Engineer: The target is a SnoaL-like domain protein from Congregibacter: MMRATVFGLCLQLVSVTAFGACPDDSVAARYLRAIETMNWSQMEALLADDASYSDPTMTYFDREPIQLVGSANIVDFWRSGAEESGTNKISYTTTGCFETAGYFLVNLDIDVRVAGTYWNVNKDWISLPGKVVSIVRVTDGRVSEHHDYVEYSAADSTVKQLQKQYGALKK

The starting binder is this nanobody, numbered sequentially along its chain: QVQLQESGGGLVQAGGSLRLSCVASGRTYFLGDMVWFRQAPGKERKFVAAIGASTIKYAESVKGRFTISRDNAKNTVHLQMNSLKPEDTAVYYCHSEGIISGREYWGKGTQVTVSS

Here is the predicted structure of the unmutated complex.
């Protein structure tokens, strides 16, 4: 019985669950929630003043990668991107998160509700699903780095499908 | 709001050179390719040259004579025009589109006049 008990404890594996959401009280989780809710003042409050942002996957559109420094510049980029795209809702679903050395590596399924006319689709509102990998570094209780890798091809494919379904506004 | 502003136009002799500049100002994060068009009096606007992150394109009529370049630090695109001909006489326009919305942005244009 004692040998079986010790053997049972040694073989008792903790079930490895899939990596879930980031801890709800983490700075990274609060920062991503600020973006999701389009709370630009809270987003800026959580960024370090000299924080950096990048999105090298914007080369999908045959342009230079985005590289920004400064909390105000980062927020201006995100706010103006929401305006440019006609976005009125961002939904994040965290499908994985782990932390190492202050870096939070986050897998996101996203859905963005946008004005169809902004995307040349003859429908008032459309949903653009996609995937994002976000890397958020936290230093001294603030976000010091934010790097996005965005599945822009998914948005492009969805828009083309919706144009076929609802009609385009210009050729 | 994005604004495009051209400069560097003027009067030049055939065979001469001009350098046009287009400065983008405002929220330029979402601009696509920067494109030069030109419009002669009574003609439709025609493509001249375009520059993206990895691509450069020229109209056949200007290949070897015109060079497009970009200075990203200054949000500026240049069109170096060499071996100018009277048929290059036009108003030259800087153009871009929003990569997300497809919204078009046009400069006011700069006149290039090539005398024989």
């Amino acid at each position: 019985m004692m040998r079986a008990t010790v053997f049972g404890l040694c073989l008792q594996l903790v079930s490895v669950t899939a990596f879930g959401a980031c801890p709800d009280d983490s700075v990274a989780a609060r920062y991503l929630r600020a973006i999701e809710t389009m709370n630009w003042s809270q987003m800026e409050a959580l960024l370090a003043d000299d924080a950096s942002y990048s999105d090298p996957t914007m080369t999908y559109f045959d342009r230079e990668p985005i590289q920004l420094v400064g909390s105000a510049n980062i927020v201006d980029f995100w706010r103006s991107g929401a305006e440019e795209s006609g976005t009125n809702k961002i939904s994040y679903t965290t499908t994985g998160c782990f932390e190492t050395a202050g870096y939070f590596l986050v897998n996101l399924d996203i859905d963005v509700r946008v004005a169809g006319t902004y995307w040349n689709v003859n429908k008032d509102w459309i949903s653009l699903p996609g995937k994002v990998v976000s890397i958020v570094r936290v230093t001294d209780g603030r976000v010091s780095e934010h790097h996005d890798y965005v599945e822009y091809s998914a948005a492009d494919s969805t828009v083309k499908q919706l144009q076929k379904q609802y009609g385009a506004l210009k050729k | 709001q994005v604004q495009l502003q051209e400069s560097g136009g003027g009067l030049v002799q055939a065979g001469g050179s001009l350098r046009l500049s287009c400065v983008a100002s405002g929220r330029t994060y979402f601009l696509g390719d920067m494109v030069w068009f030109r419009q002669a009096p009574g003609k439709e606007r025609k493509f001249v040259a375009a520059i993206g992150a990895s691509t450069i394109k020229y109209a056949e009529s200007v290949k070897g004579r015109f060079t497009i370049s970009r200075d990203n630090a200054k949000n500026t695109v240049h069109l170096q025009m060499n071996s100018l001909k009277p048929e290059d006489t036009a108003v030259y326009y800087c153009h871009s589109e929003g990569i997300i919305s497809g919204r078009e942005y046009w400069g006011k244009g700069t006149q290039v006049t090539v005398s024989s």

Analyst: All structures and binding outcomes here come from computation, not measurement.

Engineer: Trial 1 makes F30W in the binder's CDR1 loop and G102R in CDR3. The starting design has no reliable placement, so the old contacts are unknown. Is the predicted effect on affinity positive, negative, or null?

Analyst: Positive, and this variant becomes the parent sequence. W30 lies against target M58, F77, G81 and E84 and hydrogen-bonds to S80, while R102 forms a salt bridge with target D156. Tryptophan plausibly suits this patch by combining a broad nonpolar face with a hydrogen-bond donor, but either substitution could be responsible.

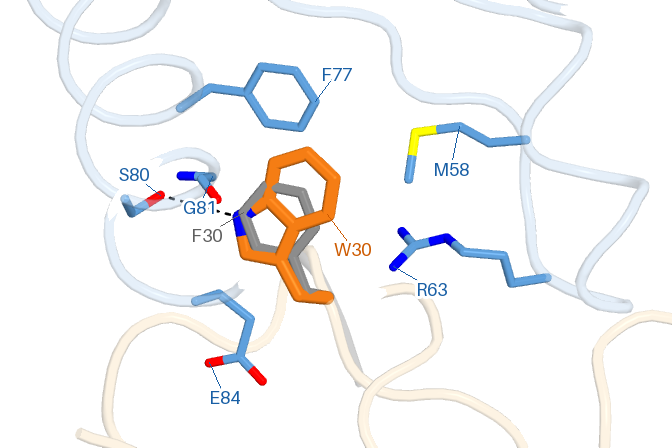
F30W beside target M58, F77 and S80, with the old side chain gray, the new one orange and target residues blue. Dashes in these pictures mark polar contacts in a single prediction; the description keeps to bonds found in a majority of the models.

Engineer: Trial 2 pairs Y29K with A53T in CDR2. Y29 touches target I66, L68 and F77 and hydrogen-bonds to R63 and D76. A53 meets target R63 and E64 and bonds to the D62 backbone. Does the pair weaken predicted binding?

Analyst: Yes, greatly. The binder no longer docks convincingly. Trading an aromatic ring for a charge beside hydrophobic residues is a likely cause, though threonine may contribute.

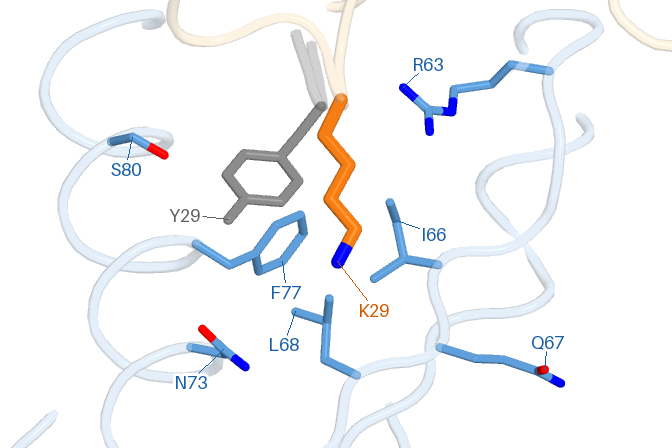
Y29K laid onto the parent's pose, near target I66, L68 and F77.

Engineer: Trial 3 makes L31Q and G52R. L31 only grazes target R63, as G52 does target D62. Is the modelled effect enhancing, neutral, or detrimental?

Analyst: Strongly detrimental, with no dependable pose. Such light contacts don't explain the loss, and neither substitution can be singled out.

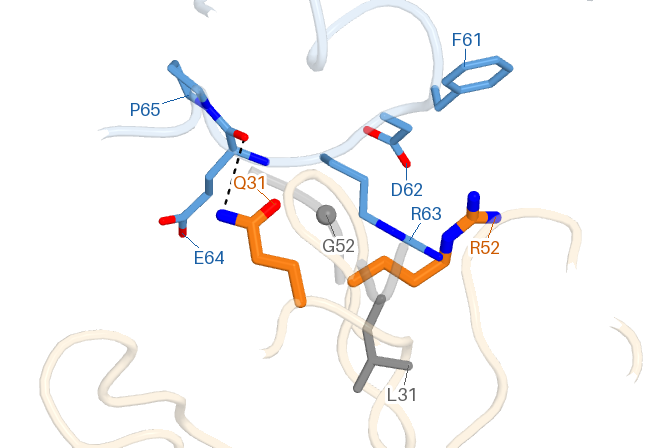
L31Q and G52R near target D62, R63 and E64.

Engineer: Trial 4 combines G52Q with S54A. G52 brushes target D62, and S54 hydrogen-bonds to it through both backbone and side chain. Does predicted binding drop?

Analyst: Yes, it drops sharply, and the binder's placement becomes uncertain. Losing the serine hydroxyl or glycine's flexibility might unsettle this version of CDR2.

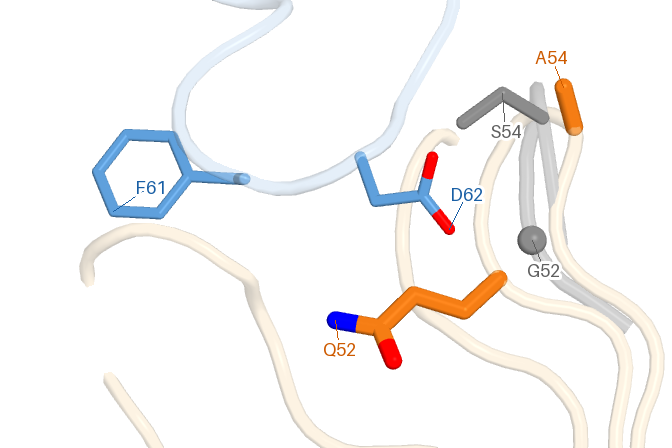
S54A and G52Q laid onto the parent's pose, beside target F61 and D62.

Engineer: Trial 5 is G98D alone, in CDR3, where the glycine makes marginal contact with target E84. Is the computed effect on affinity positive, negative, or null?

Analyst: Negative, by a wide margin. No credible docking remains. Aspartate would put a negative charge beside the target's glutamate, so repulsion is a reasonable inference.

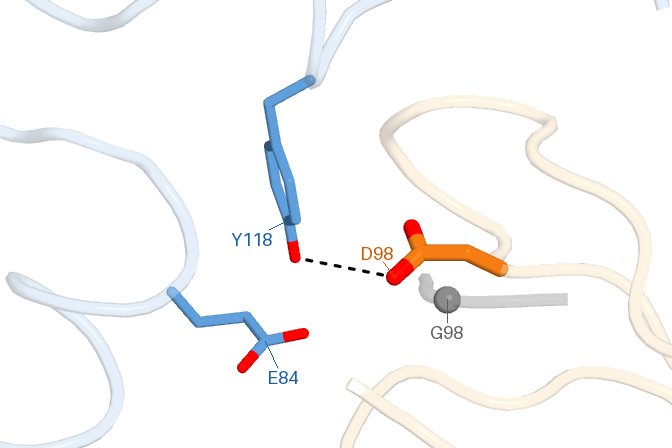
G98D with target E84 and Y118.

Engineer: Trial 6 makes D33P and S54R. Binder D33 sits near the similarly charged target D62, to which S54 hydrogen-bonds. Do these substitutions weaken modelled binding?

Analyst: No, they strengthen it greatly, and both enter the parent sequence. P33 rests against target D62. R54 keeps the backbone bond to D62 and adds a hydrogen bond to the target's T59 backbone. Binder A53 and T55 gain backbone bonds to D62 too, although CDR3 loses contacts, including R102's salt bridge. Removing an acid and adding a base near D62 probably suits its charge, but their shares can't be separated.

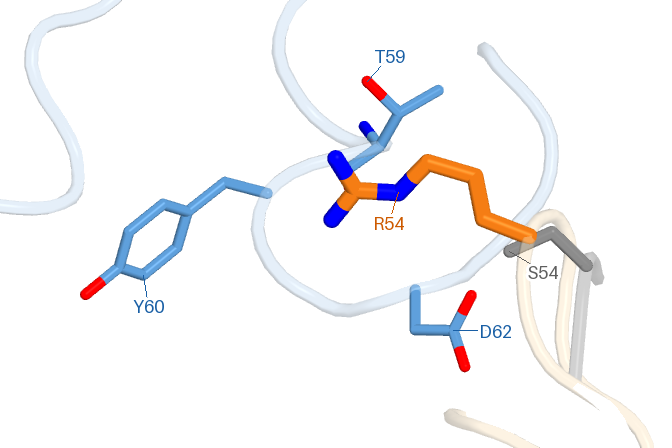
S54R beside target T59, Y60 and D62.

Engineer: Trial 7 tries G52R with R102W. G52 still skims target D62, and R102 currently has no stable partner. Is the predicted effect enhancing, neutral, or detrimental?

Analyst: Detrimental. R52 forms a salt bridge with target D62, and W102 reaches target Y118, W119, N120 and K170. However, binder T28, L31 and A53 lose backbone hydrogen bonds to target R63 or D62. Those bonds may be worth more than the added contacts.

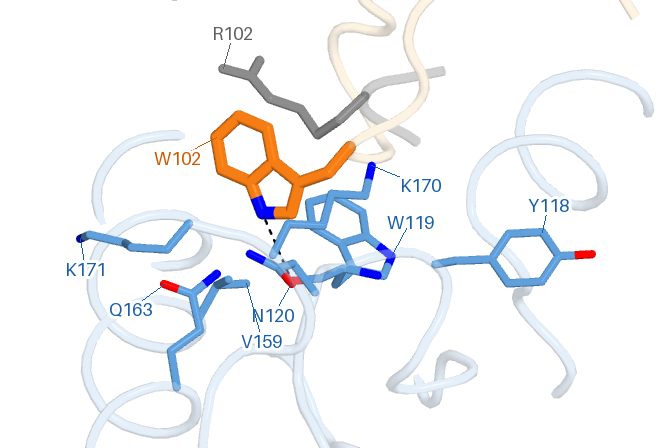
R102W among target Y118, W119, N120 and K170.

Engineer: Trial 8 is I100P. The isoleucine leans on target S85 and W119. Does computed binding drop?

Analyst: No, it climbs, and P100 joins the parent sequence. Proline sits against target F61 and W119, while binder S101 gains contact with W119 and W30 gains a hydrogen bond to the target's F77 backbone. Proline's ring often fits well against aromatic faces, and its rigidity may steady the loop.

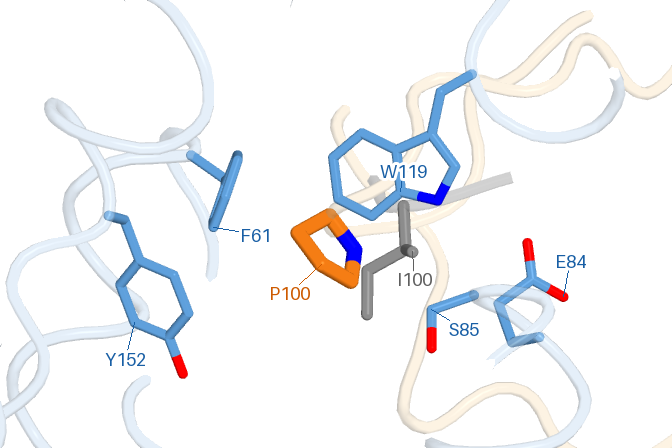
I100P with target F61, S85, W119 and Y152.

Engineer: Trial 9 makes G98T, at the glycine just within reach of target E84. Is the expected effect on affinity positive, negative, or null?

Analyst: Roughly null, so the parent sequence stays. Threonine finds no lasting contact, and gains and losses elsewhere appear to cancel. The position evidently accepts a side chain, which supports charge as the problem with aspartate.

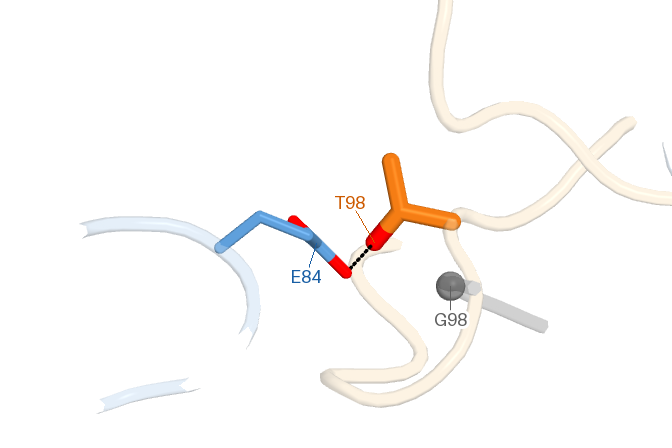
G98T near target E84.

Engineer: Trial 10 combines A53L and G98I. A53 bonds through its backbone to target D62 and touches R63 and E64, while G98 hardly reaches target E84. Does the pair weaken predicted binding?

Analyst: No, it strengthens it, and both are carried forward. L53 keeps the backbone bonds and spreads across target T59, D62, R63 and E64. I98 lies against target E84, whose backbone gains a hydrogen bond from binder R103. Larger nonpolar side chains probably cover more surface, since even charged residues offer carbon atoms to rest against. Neither substitution is isolated here.

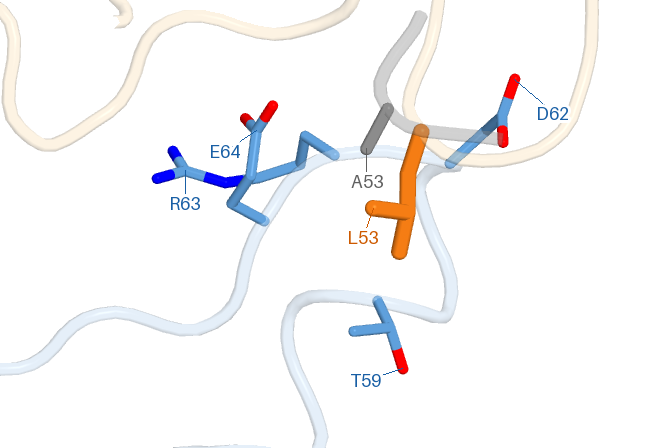
A53L alongside target T59, D62, R63 and E64.

Engineer: Trial 11 is T55R. The threonine touches target D62 and hydrogen-bonds to it. How would you classify the modelled effect: enhancing, neutral, or detrimental?

Analyst: Neutral, so T55 stays. Arginine makes a salt bridge and a backbone hydrogen bond with target D62. The bridge may only repay the cost of ordering a long side chain and stripping away its water.

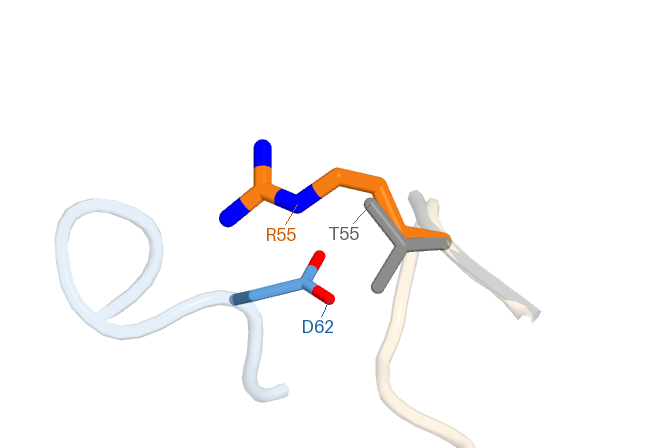
T55R beside target D62.

Engineer: Trial 12 makes R102K and R103Y. In the present parent sequence, R102 touches target F61 and again pairs with D156. R103 meets target Y118 and holds E84 by a salt bridge and a hydrogen bond. Does predicted binding drop?

Analyst: Yes, it drops steeply. K102 merely grazes target Y118, while Y103 rests on that residue and bonds to its backbone. Both salt bridges disappear, which likely explains the loss, though their shares are unknown. Lysine keeps arginine's charge without reproducing its contacts.

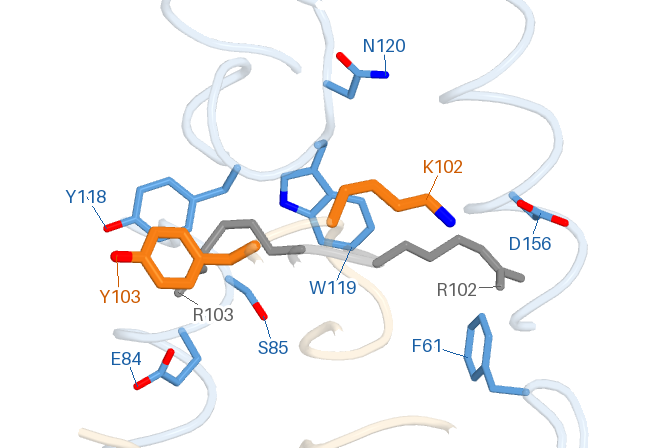
R102K and R103Y with target F61, E84, Y118 and D156.

Engineer: Trial 13 pairs T55V with I98L. T55 hydrogen-bonds to target D62, and I98 touches target E84. Is the computed effect on affinity positive, negative, or null?

Analyst: Essentially null, and neither is kept. Valine lacks the hydroxyl but still touches target D62 and bonds to it through the backbone. Leucine retains the contact with target E84. Each seems an adequate stand-in of similar size.

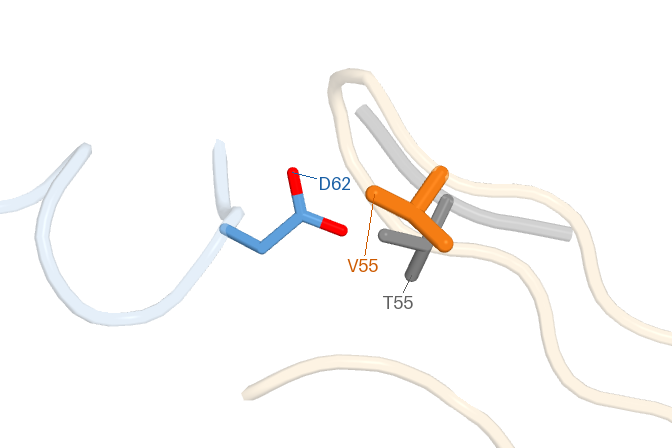
T55V next to target D62.

Engineer: Trial 14 makes P33I and R54K. P33 touches target D62, while R54 hydrogen-bonds to D62 and the target's T59 backbone. Do they weaken modelled binding?

Analyst: No, binding looks unaffected, and the parent sequence stands. I33 and K54 preserve the D62 contacts, but the T59 bond goes. New salt bridges, from binder R27 to target E83 and binder E104 to target K170, may compensate.

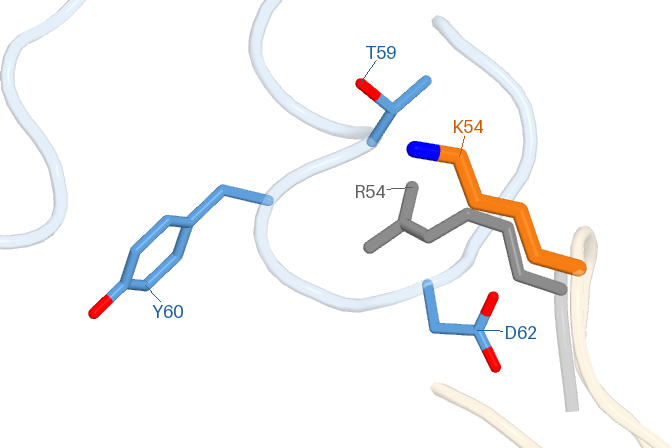
R54K near target T59, Y60 and D62.

Engineer: Trial 15 combines Y29I and P100M. Y29 lies against target I66, L68, D76 and F77, with hydrogen bonds to R63 and D76. P100 meets target F61, W119 and Y152. Is the predicted effect enhancing, neutral, or detrimental?

Analyst: Detrimental, and the pose shifts. M100 keeps proline's partners and adds target A155 and D156, but I29 retains only target F77 and R63, and binder W30 loses its hydrogen bonds. A looser CDR1 may outweigh methionine's reach, or the loss of proline's rigidity may matter too.

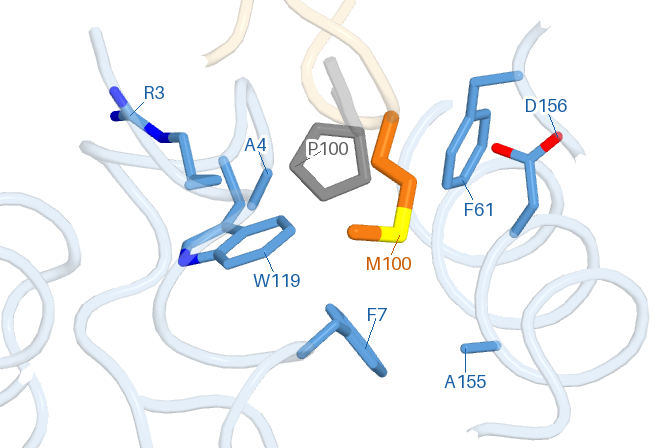
P100M with the old binder laid onto the new pose, near target F61, W119, A155 and D156.

Engineer: Trial 16 is T55V alone, replacing the threonine that hydrogen-bonds to target D62. Does expected binding drop?

Analyst: No, it holds about steady, and the parent sequence is unchanged. Valine again touches target D62 and bonds through its backbone, suggesting that the hydroxyl is dispensable.

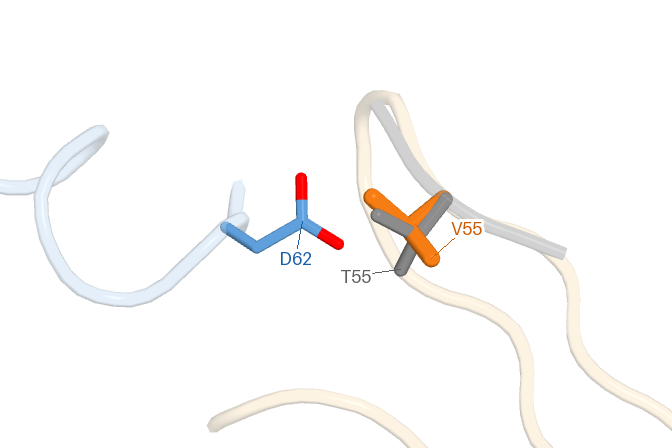
T55V with target D62.

Engineer: Which design is best overall?

Analyst: The one from trial 10, carrying F30W, D33P, A53L, S54R, G98I, I100P and G102R. It has a confidently modelled interface and is predicted to bind far better than the start: QVQLQESGGGLVQAGGSLRLSCVASGRTYWLGPMVWFRQAPGKERKFVAAIGLRTIKYAESVKGRFTISRDNAKNTVHLQMNSLKPEDTAVYYCHSEIIPSRREYWGKGTQVTVSS

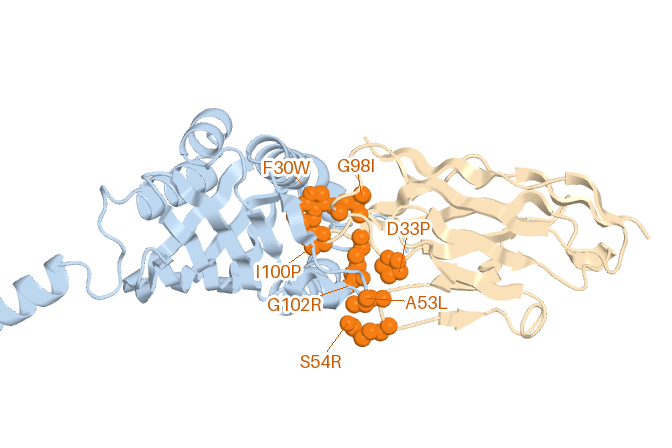
The final complex, with the target pale blue, the binder pale orange and side chains that differ from the start as orange spheres.

Engineer: What does this target want from a binder?

Analyst: The predictions favor aromatic residues that can also hydrogen-bond, binder Y29 and W30, over the hydrophobic patch around target F77. Around target D62, they favor backbone hydrogen bonds supported by a nonpolar residue at binder position 33, leucine at 53 and a basic residue at 54. Position 55 accepts threonine, valine or arginine.

In CDR3, they favor isoleucine or leucine at 98, proline at 100 against target F61, W119 and Y152, and arginines at 102 and 103 to meet target D156 and E84. Many of these preferences rest on paired substitutions, so individual credit is tentative.

They disfavor acidic side chains near target E84 and probably D62, and giving up both CDR3 arginines. Every variant replacing binder Y29 or G52 also fares worse, though always alongside another substitution. Added contacts appear to be a poor trade when they cost the backbone bonds to target D62 and R63.